Side chains at the interface of a minibinder and an XRE-family regulator

The target is a DNA-binding transcriptional regulator from Lachnospira with an XRE-family helix-turn-helix domain, and the sequence here may be one domain of the protein. The site is a mostly helical stretch near its C-terminus, where isoleucines and aromatic rings lie among charged residues.

Target sequence: MNQQIGKRIKQLRTEKDLSREDLALKIGISTAQLYRIETKGANFSTETLIELCKYFNVDSNYILDGVITDYFIKNKIKDIINDWI

Starting binder, 92 residues: SMTPAEKLQLFVAEIIATKDLKKLRSLHRNAKKLRIKTLNAIAKTIRKMQAGDGDYAELLARKKALQGFEKVVKASIASLKAAIKRVEKENQ

Co-folded model of the target and the binder:
Amino acid sequence: MNQQIGKRIKQLRTEKDLSREDLALKIGISTAQLYRIETKGANFSTETLIELCKYFNVDSNYILDGVITDYFIKNKIKDIINDWI
Amino acid sequence: SMTPAEKLQLFVAEIIATKDLKKLRSLHRNAKKLRIKTLNAIAKTIRKMQAGDGDYAELLARKKALQGFEKVVKASIASLKAAIKRVEKENQ
Repeated sequence: MNQQIGKRIKQLRTEKDLSREDLALKIGISTAQLYRIETKGANFSTETLIELCKYFNVDSNYILDGVITDYFIKNKIKDIINDWI
Repeated sequence: SMTPAEKLQLFVAEIIATKDLKKLRSLHRNAKKLRIKTLNAIAKTIRKMQAGDGDYAELLARKKALQGFEKVVKASIASLKAAIKRVEKENQ
């Protein structure tokens, strides 16, 4: 059901060149749980959602509904600046 | 695995496809900031090369990469400006 949520989480992770193991450690869940979230649309806790938003600097509207906010745009460009410039 | 230029180009294309003036204007502003940051990084790299601060071949490669990226950012700004004009005209 929430396969699009999992796809957006995978996209955020891969854009930062993180393994599932690396991201799972950073957000406080098991690698197996992250695999199920990304590939099978498994549900996850509000705490996991909060940690994802903190780590990726996105709001929940992007993760849950794919809504692109001004915050998302600003942070996307900031990531390019910080990672490379 | 994507380069910074590819990341920017894909995101610009995504935002243009929305036809959303608020998103287009937001990205246009932020792309202009990115260009300024890129120009400053180029200037810093040139100053390091002149000062002998670091490996010259690595600094030269970085300068060339940043100059290529600046051209992509400049083209993205132009594409966003054109997209804004199109959407404004369509909304009249």

All structures and effects on binding here are computational predictions, not measurements.

On binder helix 1, F11 lies against target F72, I73 and K76. Helix 2 follows target I68, I73, I77 and I81, while its S26 and R29 make polar contacts with target D70. Helix 3 meets target I80, W84 and I85. Each mutant is made from and compared with the reference, the best design so far, which is initially the starting binder.

F11L removes the aromatic ring that rests on target F72, I73 and K76. With it introduced, predicted affinity falls. The leucine touches target I77 instead, suggesting that it cannot span the surface the ring covers.

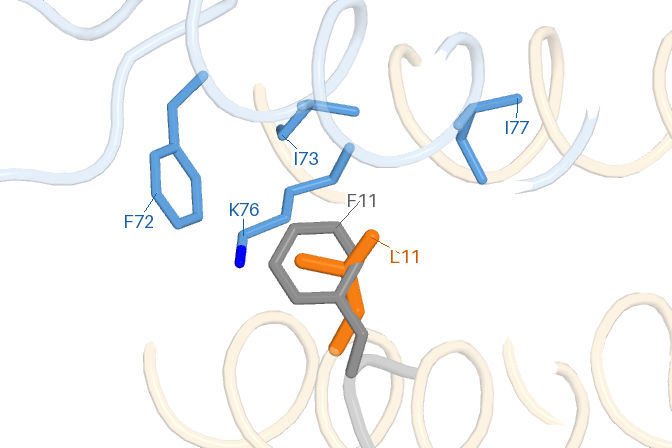
F11L beside target F72, I73, K76 and I77, with the old side chain gray, the new one orange and target residues blue. The close-ups each come from a single predicted structure, whose polar contacts are dashed; the text counts only contacts that most of the models share.

F11Y adds a hydroxyl to that ring, and T38E puts an acid where threonine grazes target I85. This mutant should bind far less tightly than the reference. No reliable complex emerges; burying polar groups may be costly, but neither mutation can be blamed alone.

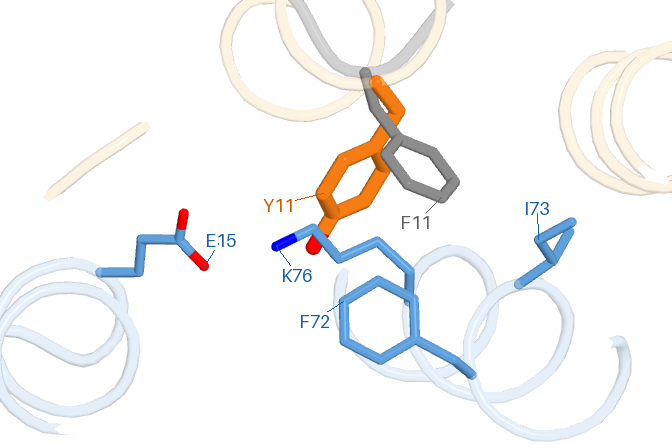
F11Y laid onto the earlier design's pose, with target E15, F72, I73 and K76.

P4L replaces a helix 1 proline lying on target W84, while A41W enlarges a helix 2 alanine at the edge of target I85. The pair is predicted to bind much more weakly. Its placement is uncertain, so crowding by the tryptophan is only a guess.

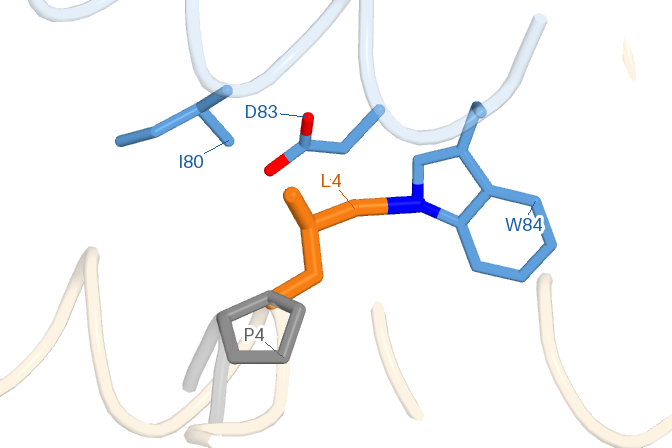
P4L with target I80, D83 and W84.

F11V shrinks the side chain facing target F72, I73 and K76, and K23F replaces a lysine lying across target I68 and I73. With both introduced, predicted affinity drops sharply. There is no dependable structure to inspect, though losing the ring plausibly contributes, as with F11L.

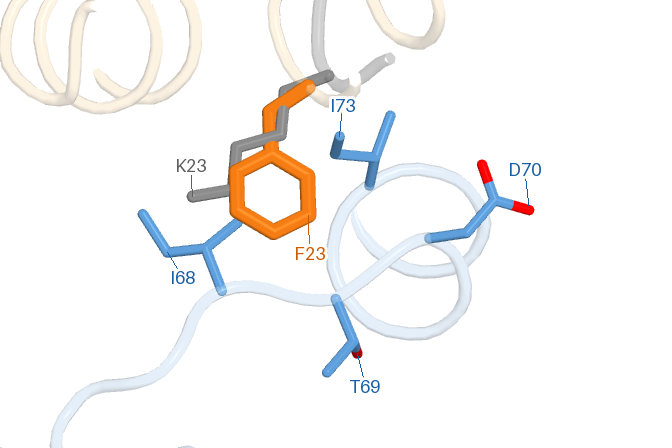
K23F with target I68, T69, D70 and I73.

F11E puts a charge in place of the same ring, while L27F enlarges a helix 2 leucine touching target I73 and I77. This mutant should bind far more weakly. No clear binding mode is found, perhaps because a carboxylate is hard to bury against isoleucine and phenylalanine.

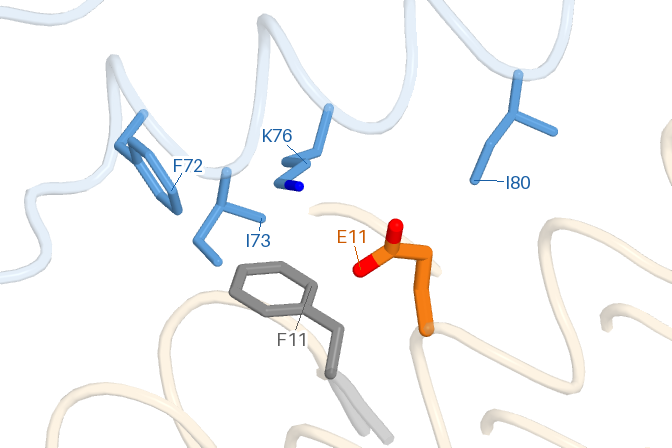
F11E with target F72, I73, K76 and I80.

L27Q makes that leucine position polar, and A65G removes a helix 3 methyl group from target W84. Predicted binding is much weaker. The arrangement of the chains is unresolved, but both mutations give up nonpolar surface, and glycine may also loosen the helix.

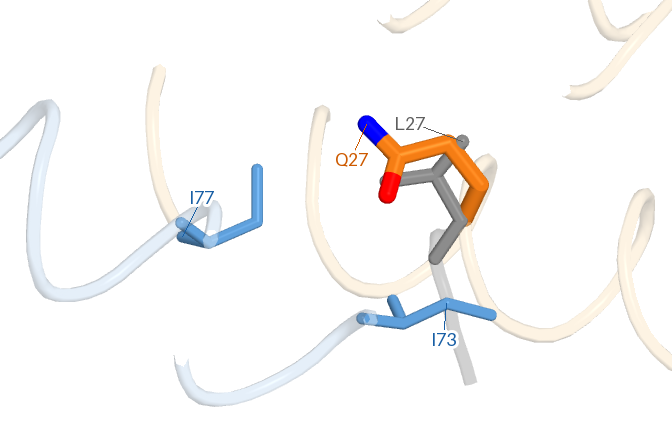
L27Q with target I73 and I77.

P4K changes the proline on target W84, and Q50E alters a helix 2 residue with no lasting target contact. With these introduced, predicted affinity holds about steady. Binder K4 keeps the tryptophan contact and hydrogen-bonds to the backbone of target I80. Other contacts come and go, possibly cancelling, and the mutations are not kept.

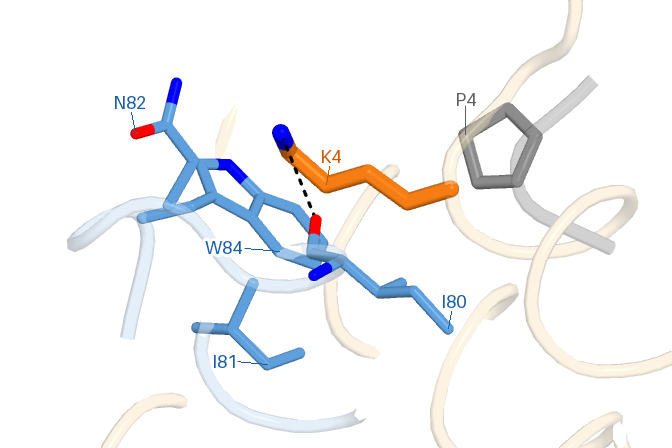
P4K with target I80, I81, N82 and W84.

K37R exchanges the helix 2 lysine on target I81 for another cation. It should bind about as well as the reference, which stays unchanged. The arginine only brushes target I85, but binder T38 and L66 settle against that residue, perhaps offsetting lost packing.

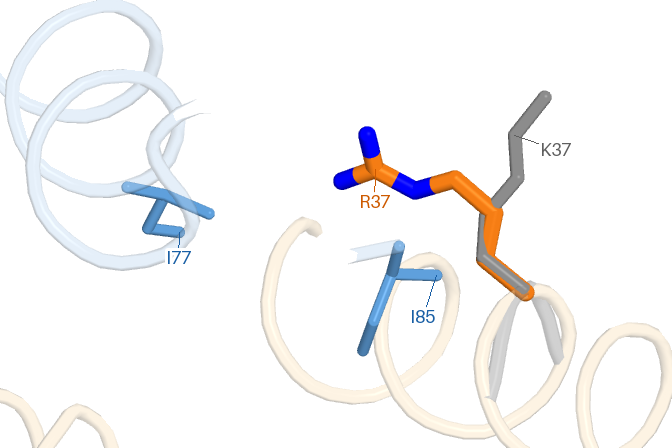
K37R with target I77 and I85, the old binder laid onto the new pose.

F11L returns alongside S26K, which replaces a serine that hydrogen-bonds to target D70 and touches I73. The mutant is predicted to bind less tightly. Binder L11 meets target F72, K76 and I77, while target D70 touches the new lysine but loses the hydrogen bond and its salt bridge to binder R29. Since F11L is unfavorable alone, the lysine's share is unclear.

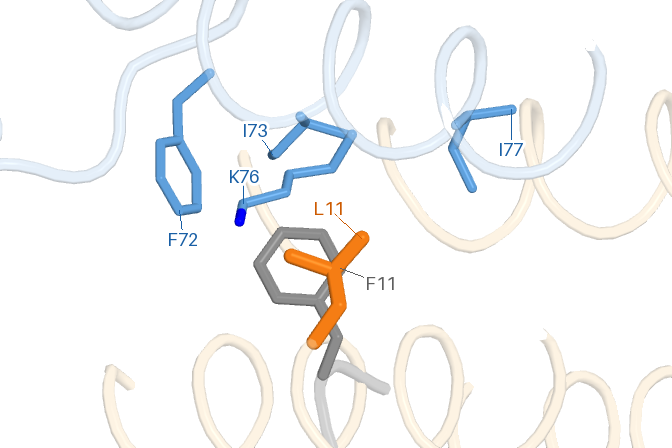
F11L with target F72, I73, K76 and I77.

K23A trims the helix 2 lysine on target I68 and I73 to a methyl group. With it introduced, predicted affinity rises, and this mutant becomes the reference. Alanine still touches target I68, binder F11 gains target I80, and binder K37 and T38 meet target I85. Removing a long, charged side chain from a nonpolar patch probably lets the helices seat better.

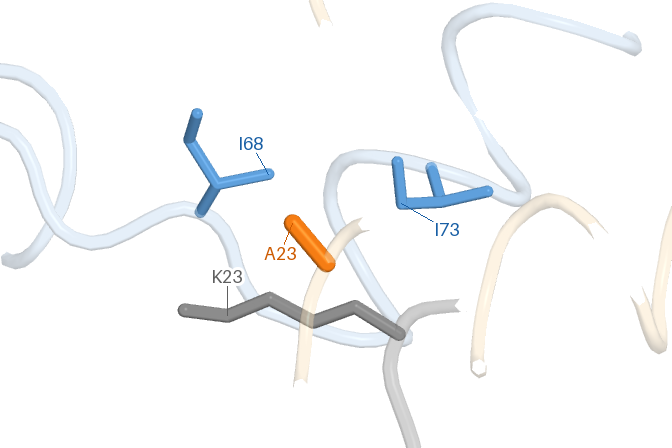
K23A with target I68 and I73.

K37R is now made with A23 in place, where binder K37 rests on target I85. It should bind about as well as the reference and is not kept. Arginine makes only glancing contact there, suggesting little preference between these two cations.

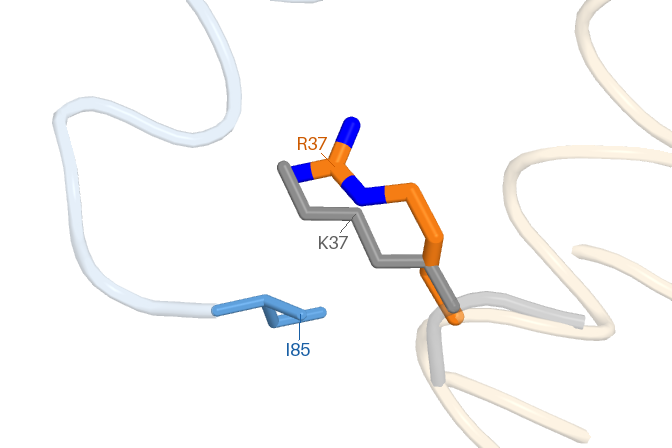
K37R with target I85.

L8V shortens a helix 1 leucine that skims target I80, and F69Q replaces the helix 3 ring against target I81, W84 and I85. Predicted binding weakens. The valine contacts target I80 and W84, and the glutamine hydrogen-bonds to W84 but leaves I81 and I85. New polar contacts may not repay the lost hydrophobic cover.

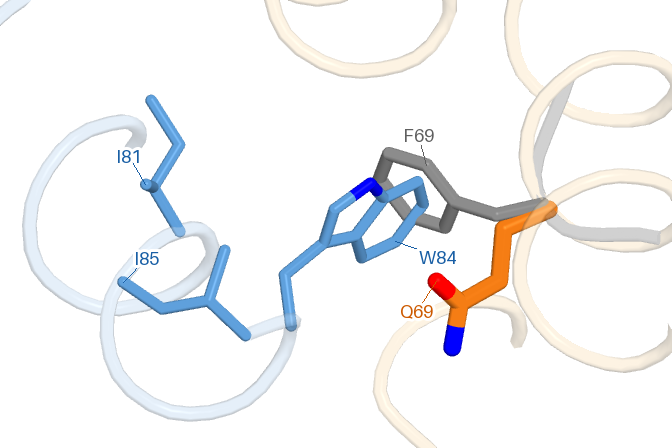
F69Q with target I81, W84 and I85.

F11Y modifies the ring on target F72, I73, K76 and I80, while N30W replaces a helix 2 asparagine that hydrogen-bonds to target D70 and touches I73 and K74. With both introduced, predicted affinity falls. Tryptophan keeps those partners and adds target I77, but tyrosine loses target I80, and binder K37, T38 and L66 leave target I85. The added bulk may shift the binder.

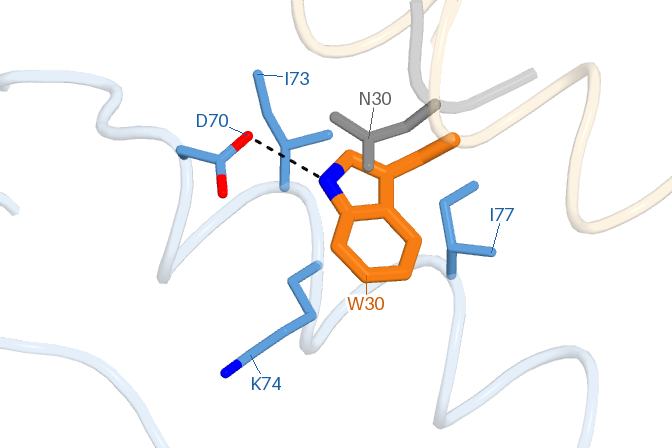
N30W with target D70, I73, K74 and I77.

E14W removes a helix 1 acid close to target E15, and A65P replaces an alanine now only grazing target W84. This mutant should bind about as well as the reference and is set aside. Tryptophan lies on target I68 and F72 and proline on target W84, while binder F69 loses target I81. The contacts do not readily explain the lack of gain.

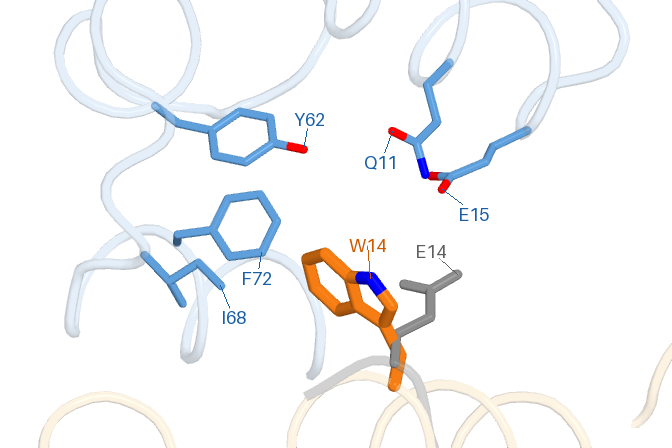
E14W with target Q11, E15, Y62, I68 and F72.

P4L changes the proline on target W84, this time with E14P at the acid near target E15. The pair is predicted to bind less tightly. Leucine keeps the tryptophan contact, the new proline finds no steady partner, and packing on target I77 and I85 diminishes. A proline well inside helix 1 may distort it.

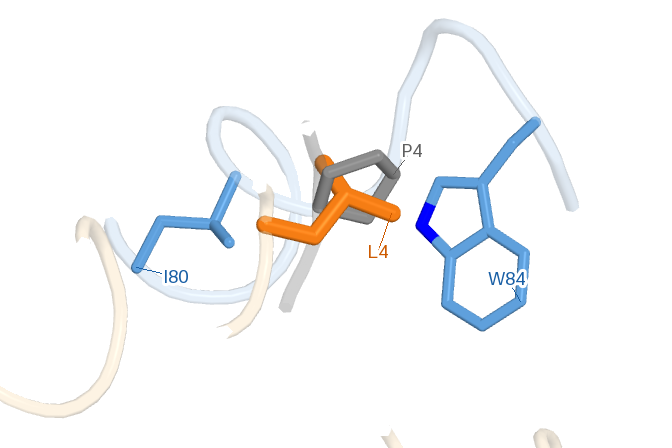
P4L with target I80 and W84.

I15T changes a helix 1 isoleucine on target I68 and I73, and N30H replaces the asparagine at target D70, I73 and K74. With these introduced, predicted affinity rises, and both pass into the reference. Threonine hardly reaches target I68, whereas histidine keeps the hydrogen bond to target D70 and adds packing on D70 and I77. A compact polar ring may suit this mixed surface, though its effect is not isolated.

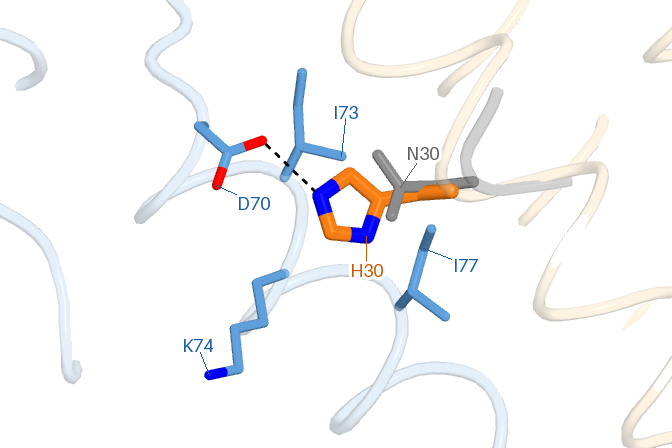
N30H with target D70, I73, K74 and I77.

T18S trims a helix 1 threonine in light contact with target I68, and D20Q neutralizes a loop aspartate with no steady partner. This mutant should bind more tightly, and it becomes the reference. Serine remains peripheral, while glutamine lies on target I68 and hydrogen-bonds to the backbone of G66 and I68. Its longer reach and donor amide are a likely explanation, although the mutations are only tested together.

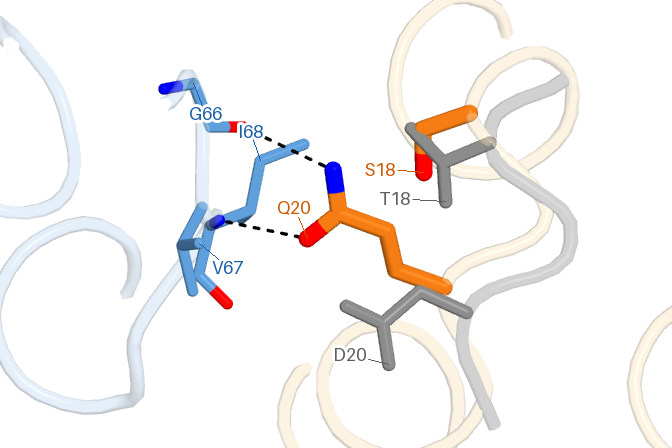
D20Q and T18S with target G66, V67 and I68.

F11I replaces the ring on target F72, I73 and K76, and L34E puts an acid in place of the helix 2 leucine on target I81. Binding is predicted to be far weaker. No trustworthy complex results, but both mutations plausibly disrupt hydrophobic packing.

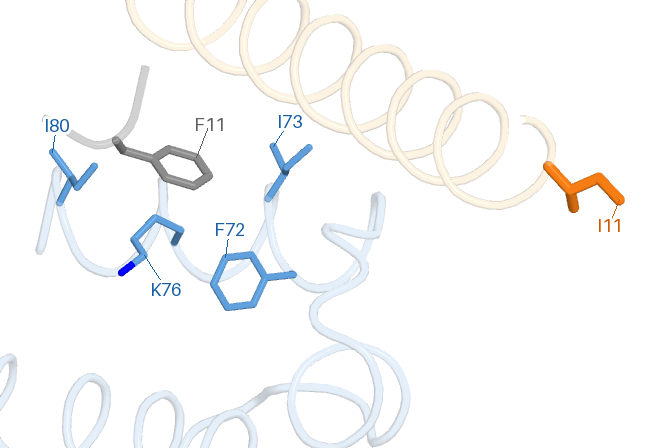
F11I laid onto the earlier design's pose, with target F72, I73, K76 and I80.

The best design overall carries I15T, T18S, D20Q, K23A and N30H. Its interface is modelled with confidence, and it is predicted to bind far more tightly than the starting binder.

Final sequence: SMTPAEKLQLFVAETIASKQLKALRSLHRHAKKLRIKTLNAIAKTIRKMQAGDGDYAELLARKKALQGFEKVVKASIASLKAAIKRVEKENQ

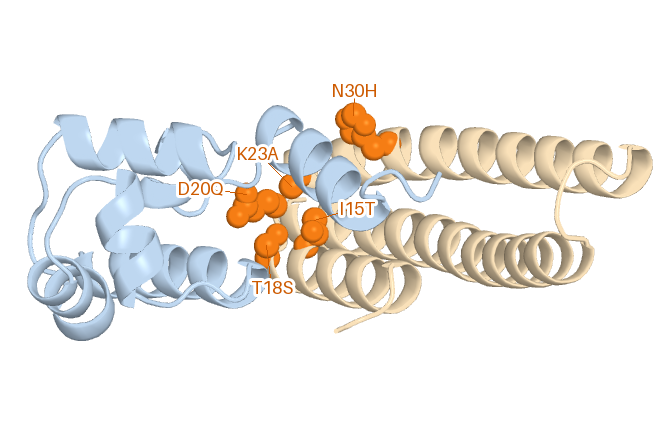
The final complex, with the target pale blue, the binder pale orange and side chains that differ from the start as orange spheres.

For this target, the predictions favor hydrophobic cover along the site: binder F11 on target F72, I73 and K76, binder L27 and L34 on target I73 and I81, and binder L66 and F69 on target W84 and I85. The case for phenylalanine is clearest at position 11, where even leucine alone is unfavorable. Around this core, the favored design has a small alanine at 23, a glutamine at 20 reaching the target's loop backbone, and S26, R29 and H30 engaging target D70. Binder position 37 accepts lysine or arginine.

The predictions argue against replacing binder F11. Less certainly, because these mutations come in pairs, they also disfavor polar or acidic replacements at binder positions 27, 34 and 69, an acid at 38, bulky rings at 23, 27, 30 and 41, and proline at 14.